The starting design was a 121-residue nanobody that sat across a helical stretch and the neighbouring strands of a ketosteroid isomerase-related protein from Mucilaginibacter.

Target sequence: MTTKEIVQQVIDAFDNNDVEKILSFFADDVKWTMKGSSVTFMNGKNEVEQFLGGMEDVKMVSSTKEHIIVEGNTVAVDGLVQCKDKNGKDMAMYYADIYELENDKVKKVTSYIVDKKE

Starting nanobody: QVQLVESGGGLVQPGGSLRLSCAASGFDFGVSNINWVRQPPGKGLEWVSGIRSRRDKATYADSVEGRFTIIRDNDKKMVYLQMTSLKTEDTAVYYCARYEFSPGRGPFLHEGQGTQVTVSS

The predicted pose of the binder on its target:
């Protein structure tokens, strides 16, 4: 399976809210950095599981993939994600994710998130 | 309004045991995952353990697995960290925490005031 194919399956698993499938592509020692106006670090697959499975303040509904760029073992994806907040109100964010793979597993993710203002 | 209040820290010798408590309020505890994180002297935060609301699934950092046990009590809205076989490397301020998300900011870790654990001979 190519680097692009692996990341495409990860993206599809995110779109389906399939936490177990997402985690199956992550290395045990994965590092995930999420950057908005503040920065959050997650280290290890177990912490990522707690993050993915436990967020009640937002629910991802769908996303678009504007670009998918592959260079060696690195994939960059950007687009728009549609969400609902804790009150069920629609909201959207622009995103860019950089995936770095090692041994056919996601070893590092860097995410940038920007609110789409209405 | 979200409040997480840690207690139970103290001074203990290597090999000893300690139980930390976290009282939670201001959010729907029954559907929230709760975590313990710690900050060793002069270092950044490191994740220690988490417990999911669903099926009470517990997860641990490699450095504490087999020594620490996380327990949740939904009726009392409490989370505990039972620590055994403590090492000097476990010396840190321990925080009870949950992941939150806000528009613009993105995800962040909401943590309490912390409770000091010191392991020394």
């Amino acid at each position: 399976m190519t680097t692009k194919e692996i990341v495409q399956q990860v993206i599809d698993a995110f779109d389906n809210n399939d936490v177990e499938k997402i985690l199956s592509f992550f290395a045990d020692d994965v590092k995930w950095t999420m950057k908005g106006s503040s920065v959050t670090f997650m280290n290890g697959k177990n912490e990522v599981e707690q993050f993915l499975g436990g967020m009640e303040d937002v629910k991802m509904v769908s996303s678009t993939k504007e670009h998918i760029i592959v260079e060696g073992n690195t994939v960059a994806v950007d687009g728009l994600v549609q969400c609902k907040d804790k009150n069920g109100k629609d909201m959207a964010m622009y995103y860019a994710d950089i995936y770095e793979l090692e041994n056919d597993k996601v070893k590092k993710v860097t995410s940038y998130i920007v609110d789409k203002k209405e | 309004q979200v409040q997480l209040v840690e207690s139970g820290g103290g001074l203990v010798q290597p090999g000893g045991s300690l139980r930390l408590s976290c009282a939670a309020s201001g959010f729907d505890f029954g559907v929230s995952n709760i975590n313990w994180v710690r900050q060793p002297p002069g270092k950044g935060l490191e994740w220690v353990s988490g417990i999911r609301s669903r099926r009470d699934k517990a997860t641990y950092a490699d450095s504490v697995e087999g020594r620490f046990t996380i327990i949740r009590d939904n009726d009392k809205k409490m989370v505990y960290l039972q620590m055994t076989s403590l090492k000097t490397e476990d010396t840190a301020v321990y925080y009870c925490a949950r992941y939150e998300f806000s528009p613009g900011r993105g995800p962040f870790l909401h943590e309490g005031q912390g409770t000091q654990v010191t392991v020394s001979s």

Numbering runs sequentially along each chain, without an antibody scheme. The binder's Arg52 and Lys57 formed salt bridges with target Glu49, while its third variable loop laid Tyr99, Phe101, Pro103 and Pro107 against a methionine-rich surface. All structures and binding effects here were computed and would need confirming by experiment.

## Step 1: Asn33

Binder Asn33, which hydrogen-bonded to the backbone of target Gln50 and rested on Gly54, was changed to His. This was predicted to weaken binding, and the start remained the baseline. No reliable pose emerged, but a ring may have been too bulky so close to the target's backbone.

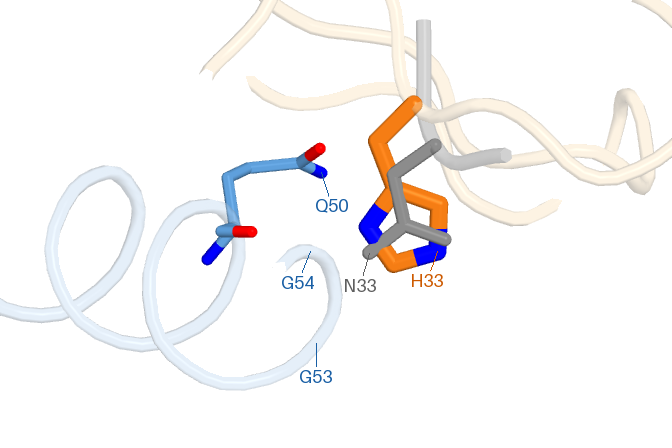
Asn33 to His near target Gln50, Gly53 and Gly54, with the old side chain gray, the new one orange and target residues blue. In every panel, a dashed line is a polar contact in that particular model; the text goes by what most predictions agree on, which may be fewer bonds.

## Step 2: Tyr99

Binder Tyr99 lay against target Met42 and Phe51 and hydrogen-bonded to Glu47. Changing it to Leu seemed to hurt predicted binding, and the variant could not be placed with confidence. Leucine keeps hydrophobic character but lacks the ring and hydroxyl, so hydrophobicity alone was probably insufficient.

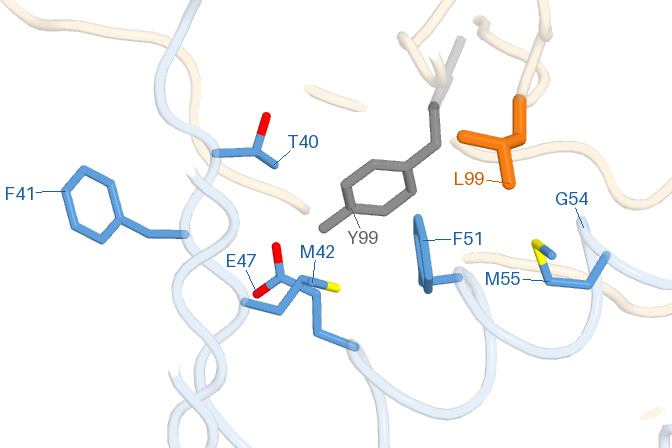
Tyr99 to Leu among target Met42, Glu47 and Phe51.

## Step 3: Tyr99 and Phe108

Binder Tyr99 went to Arg, and Phe108, which grazed target Ser38 and Thr40, to Leu. Compared with the baseline, the pair was predicted to reduce affinity. The pose was uncertain. Arginine could in principle pair with target Glu47, but losing the tyrosine was again a plausible cost.

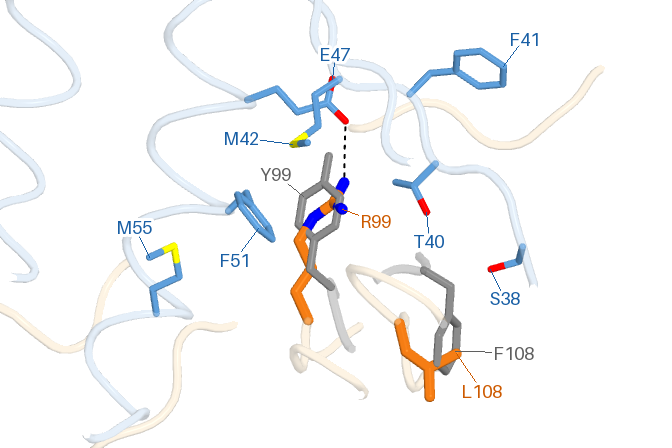
Tyr99 to Arg and Phe108 to Leu near target Thr40, Glu47 and Phe51.

## Step 4: Val31, Arg52, Tyr99 and Gly104

Tyr99 to Arg returned with Val31 to Ile, Arg52 to Ser and Gly104 to Ala. Binder Val31 had brushed target Glu56, Arg52 had paired with target Glu49, and the Gly104 backbone had hydrogen-bonded to target Ser37 and Asp115. The combination weakened computed binding. It gave no dependable structure, and the blame could not be apportioned.

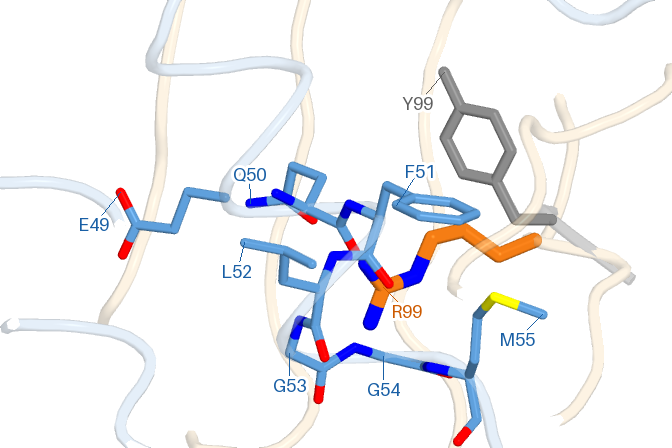
Tyr99 to Arg, with the variant laid onto the earlier pose, near target Gln50, Phe51 and Met55.

## Step 5: Phe101 and Ser102

Binder Phe101 went to Leu and Ser102 to Glu. The phenylalanine had touched target Met55, Val58 and Met93, with a backbone hydrogen bond to Asp57; the serine had no lasting partner. The pair seemed to help predicted binding and entered the baseline.

Leu101 settled against target Val58, Met91 and Met93, while Glu102 only skimmed Met91. Elsewhere, binder Tyr99 lost target Met42, and Arg98 approached the like charge of target Lys86. Leucine may have fitted the methionine surface better, although neither change was tested alone.

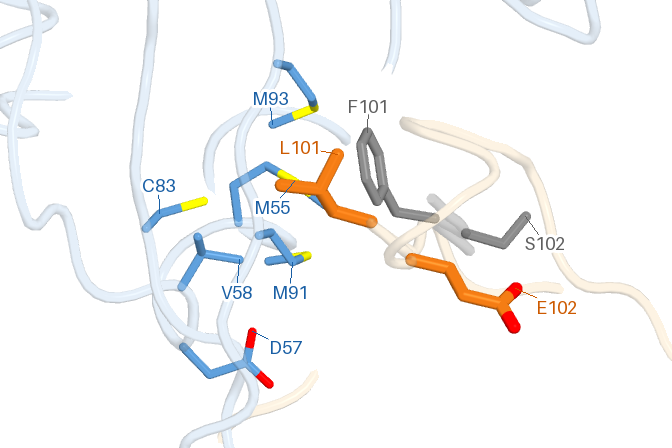
Phe101 to Leu and Ser102 to Glu beside target Val58, Met91 and Met93.

## Step 6: Asp28, Asn33, Tyr99 and Gly104

The binder changes were Asp28 to Ala, Asn33 to Asp, Tyr99 to His and Gly104 to Pro. Asp28 had no regular contact, but Asn33 met target Gln50 and Gly54, Tyr99 target Glu47 and Phe51, and Gly104 target Asp115. Predicted affinity fell far below the baseline, with no trustworthy pose. Among several possible causes, proline cannot donate a backbone hydrogen bond, and aspartate would bring negative charge toward an acidic helix.

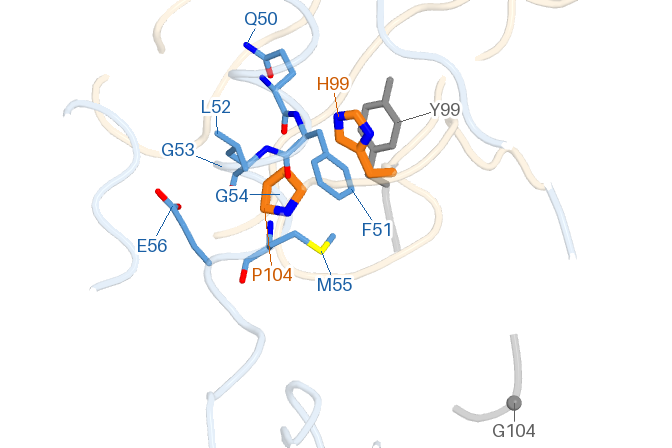
Tyr99 to His and Gly104 to Pro, superimposed on the earlier pose, with target Gln50, Phe51 and Met55.

## Step 7: Phe27, Lys57, Tyr99 and Pro107

Binder Phe27 went to Gln, Lys57 to Asn, Tyr99 to Ile and Pro107 to Gln. Phe27 had no stable partner, whereas Lys57 paired with target Glu49, Tyr99 held target Glu47 and Phe51, and Pro107 covered target Met34, Phe51 and Ile113. The set greatly weakened modelled binding and left the pose unresolved. Giving up a salt bridge and ring packing together was probably too costly.

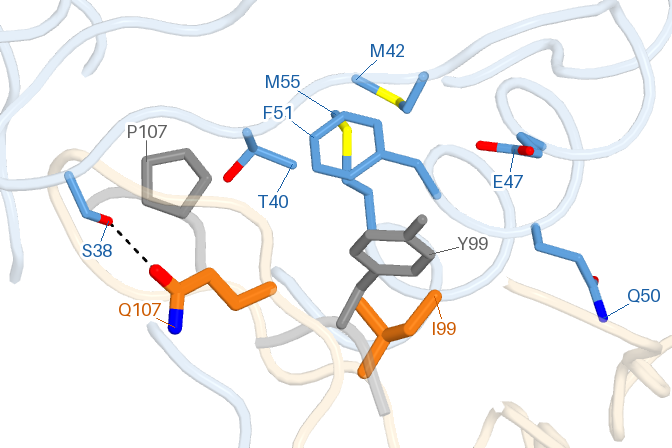
Tyr99 to Ile and Pro107 to Gln near target Thr40, Glu47 and Phe51.

## Step 8: Asn33, Leu101, Glu102 and Arg105

Asn33 to Ala came with Leu101 to Phe, Glu102 to Asp and Arg105 to Gly. Binder Asn33 had faced target Gln50 and Gly54, Leu101 and Glu102 had met the surface around target Met91, and the Arg105 backbone had bonded to target Ser37. Together the changes seemed not to matter for predicted binding, and were not kept.

Ala33 touched target Gly53, Phe101 shifted toward target Met34, Phe51 and Ile113, and Gly105 bonded to target Ser38. Binder Tyr99 and Gly104 lost their hydrogen bonds, so gains and losses may have cancelled.

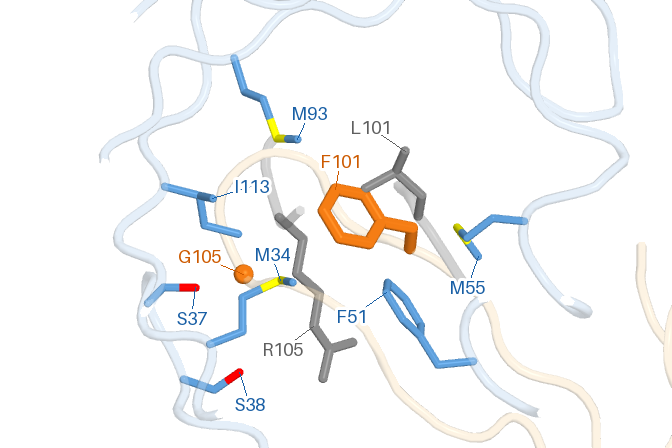
Leu101 to Phe and Arg105 to Gly with target Met34, Ser38, Phe51 and Ile113.

## Step 9: Arg98

Binder Arg98, by now salt-bridged to target Asp57 but close to Lys86, was changed to Lys. This was predicted to preserve the baseline's affinity, and arginine stayed. The lysine made no persistent contact. Perhaps relief from the nearby positive charge offset the lost bridge, or perhaps neither had mattered much.

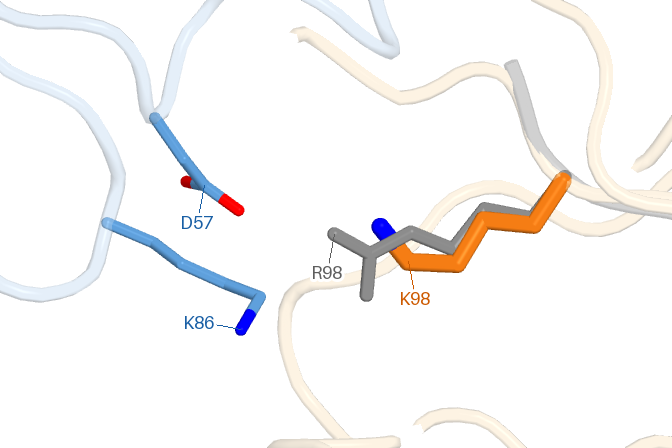
Arg98 to Lys near target Asp57 and Lys86.

## Step 10: Asn33

Binder Asn33 to Ala was now tried alone, removing the amide that bonded to the backbone of target Gln50. It improved computed binding and was carried forward. Ala33 rested on target Gly53, while binder Arg52 gained packing against target Val19 and a backbone hydrogen bond to Gln50. A small side chain probably let this region seat more closely, consistent with histidine's poor showing.

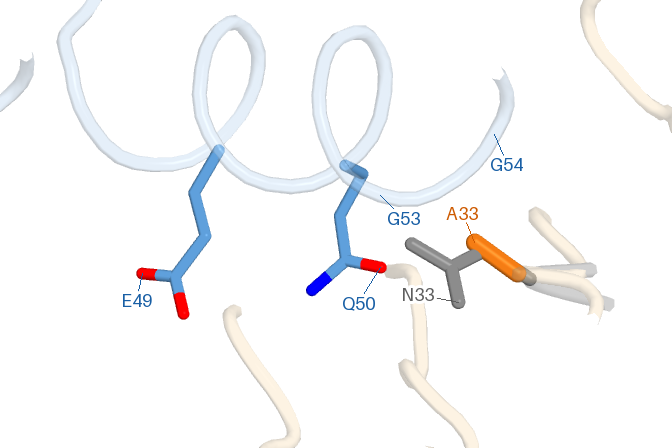
Asn33 to Ala against target Gln50, Gly53 and Gly54.

## Step 11: Ser32, Arg52, Glu102 and Pro103

Binder Ser32 went to Asn, Arg52 to Ser, Glu102 to Val and Pro103 to Ile. Ser32 and Glu102 had made only glancing contacts, Pro103 had leaned on target Asp85 and Met91, and Arg52 had bridged target Glu20, Glu49 and Glu56. The set seemed to hurt predicted binding severely, and no convincing pose was found. Withdrawing arginine from that acidic cluster was the likeliest cause, though it was never isolated.

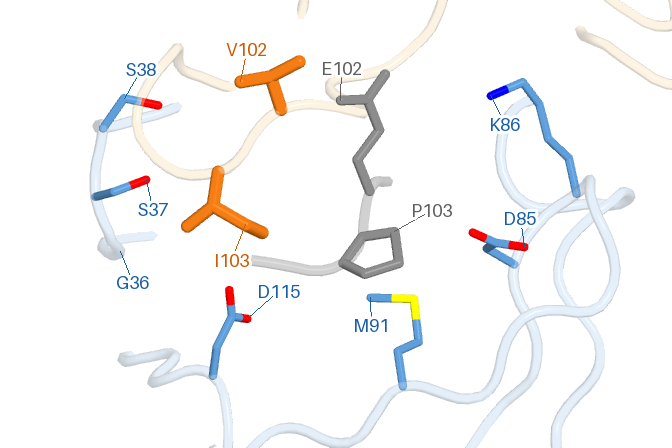
Pro103 to Ile and Glu102 to Val, overlaid on the earlier pose, near target Asp85, Lys86 and Met91.

## Step 12: Arg54 and Pro103

Binder Arg54, which had no settled contact, went to Lys, and Pro103, against target Asp85 and Met91, to Glu. Affinity was predicted to stay about level with the baseline, which was retained. Lys54 formed a salt bridge with target Glu20, and Glu103 with target Lys89. However, Glu103 also lay near target Asp115, and binder Ala33 lost its packing, which may have offset the new pairings.

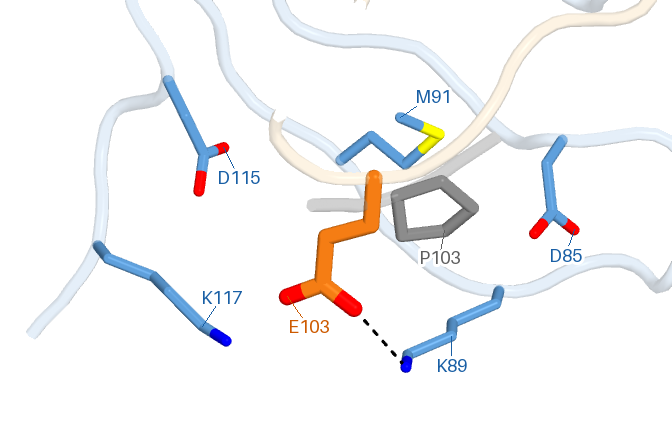
Pro103 to Glu among target Asp85, Lys89, Met91 and Asp115.

## Step 13: Gly30, Leu101, Glu102 and Arg105

Gly30 to Ser accompanied Leu101 to Phe, Glu102 to Asp and Arg105 to Gly. Binder Gly30 and Glu102 had little or no contact, Leu101 lay on target Met55, Val58, Met91 and Met93, and Arg105 bonded to target Ser37. The changes weakened predicted binding and were dropped.

Phe101 again moved toward target Phe51, while binder Gly50 and Arg52 lost backbone hydrogen bonds to target Gln50. In hindsight, the benefit of Ala33 had probably masked the cost of the same loop changes in step 8.

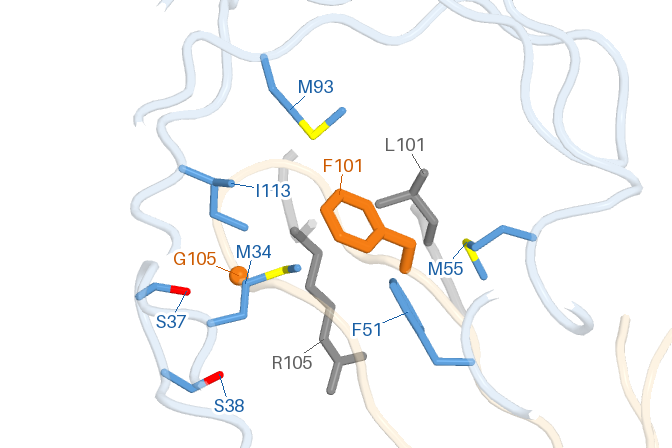
Leu101 to Phe and Arg105 to Gly near target Ser37, Ser38, Phe51 and Met93.

## Step 14: Lys57

Binder Lys57 packed and formed a salt bridge with target Glu49, and its backbone bonded to target Gln50. Changing it to Arg seemed to help modelled binding, giving a new baseline. Arginine kept the same partners, and binder Arg105 lost its bond to target Ser37, so the contacts did not explain the gain. The broader guanidinium group may simply have engaged the carboxylate better.

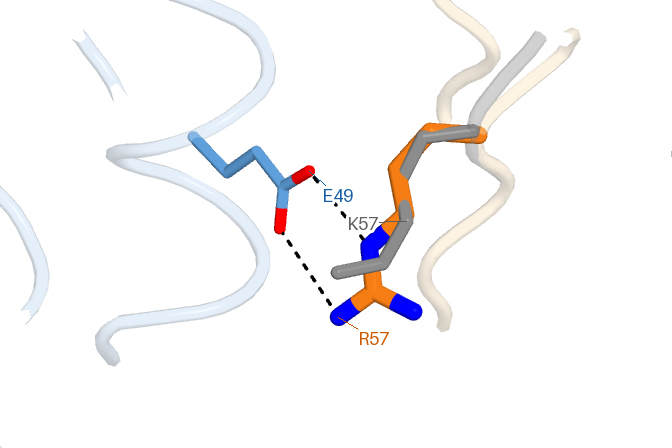
Lys57 to Arg beside target Glu49.

## Step 15: Gly50 and Ile51

Binder Gly50 and Ile51, both hydrogen-bonded through their backbones to target Gln50, were each changed to Ser. Relative to the baseline, this was predicted to reduce affinity sharply, and the binder could not be reliably positioned. Serine offers the same backbone groups, so crowding at position 50 or loss of hydrophobic support at 51 may have displaced the strand.

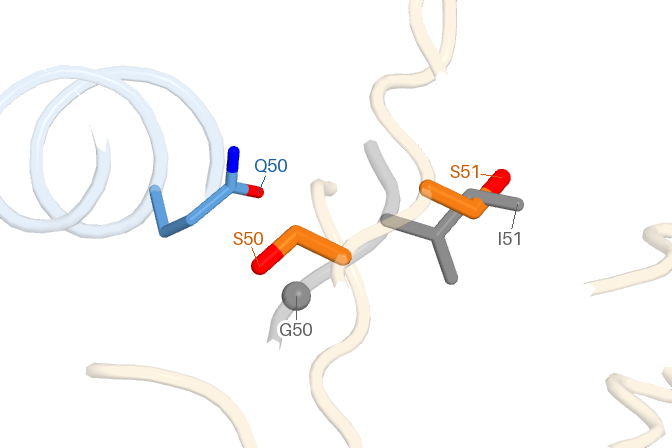
Gly50 to Ser and Ile51 to Ser beside target Gln50.

## Step 16: Gly30, Val31, Arg54 and Pro103

Arg54 to Lys and Pro103 to Glu returned, joined by Gly30 to Ser and Val31 to Thr. Binder Gly30 and Arg54 had lacked steady partners, Val31 had grazed target Gly53 and Asp57, and Pro103 had rested on target Asp85 and Met91. The combination improved predicted binding and became the baseline.

Glu103 packed against target Lys89 and Met91, made a salt bridge with that lysine and bonded through its backbone to target Asp85. The other new residues made little or no contact, and binder Arg98 lost its bridge. Unlike in step 12, no repulsion from target Asp115 appeared, which may have helped, but no single change could be credited.

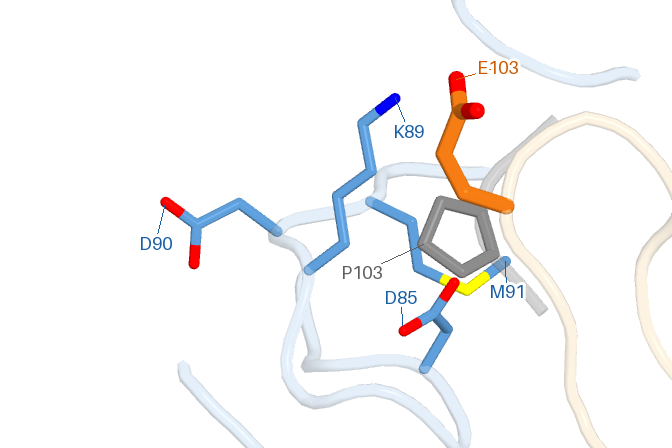
Pro103 to Glu with target Asp85, Lys89 and Met91.

## Step 17: Phe108

Binder Phe108, lightly touching target Ser38 and Thr40, was changed to Tyr. This seemed to make little difference to computed binding, and phenylalanine stayed. The tyrosine hydrogen-bonded to target Lys86, but such a bond may gain little where water competes for both partners.

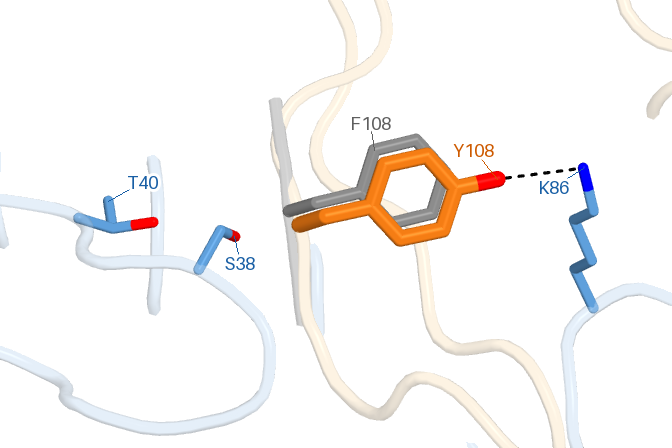
Phe108 to Tyr near target Ser38, Thr40 and Lys86.

## The resulting design and the target's preferences

The best design came from step 16 and was predicted to bind far better than the start, with a confidently modelled interface. Its new residues were Ser30, Thr31, Ala33, Lys54, Arg57, Leu101, Glu102 and Glu103.

Final nanobody: QVQLVESGGGLVQPGGSLRLSCAASGFDFSTSAINWVRQPPGKGLEWVSGIRSKRDRATYADSVEGRFTIIRDNDKKMVYLQMTSLKTEDTAVYYCARYELEEGRGPFLHEGQGTQVTVSS

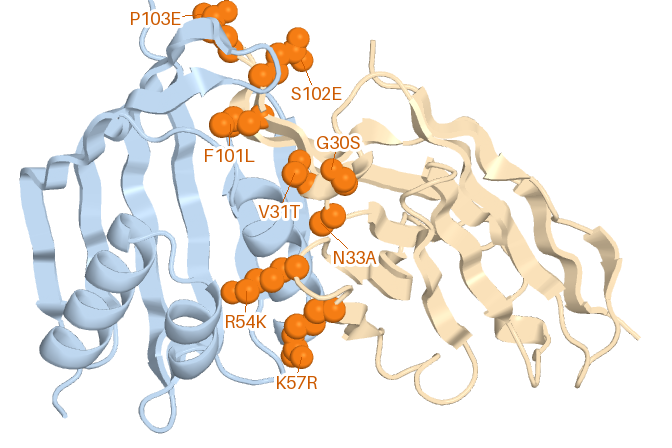
The final complex, with the target pale blue, the binder pale orange and side chains that differ from the start as orange spheres.

Along the target's acidic helical face, the predictions favored arginine at binder position 52, among target Glu20, Glu49 and Glu56, and at 57, beside target Glu49. They also favored a close fit, with a small alanine at binder position 33 and with Gly50 and Ile51 presenting their backbones to target Gln50. Binder Trp47, Thr59 and Tyr60 held target Asn46 but were never varied.

In the binder's third loop, the favored arrangement was an aromatic Tyr99 reaching target Glu47 and Phe51, an aliphatic Leu101 among the methionines, and an acidic Glu103 beside target Lys89. Gly104 supplied a backbone bond and Pro107 hydrophobic packing, although most of this loop was tested only in combinations.

The predictions argued against bulk at binder position 33, serines at 50 and 51 together, and every variant lacking Arg52 or Tyr99. Peripheral polar contacts from positions 98 and 108 counted for little, so an extra hydrogen bond or salt bridge was no guarantee of better predicted binding.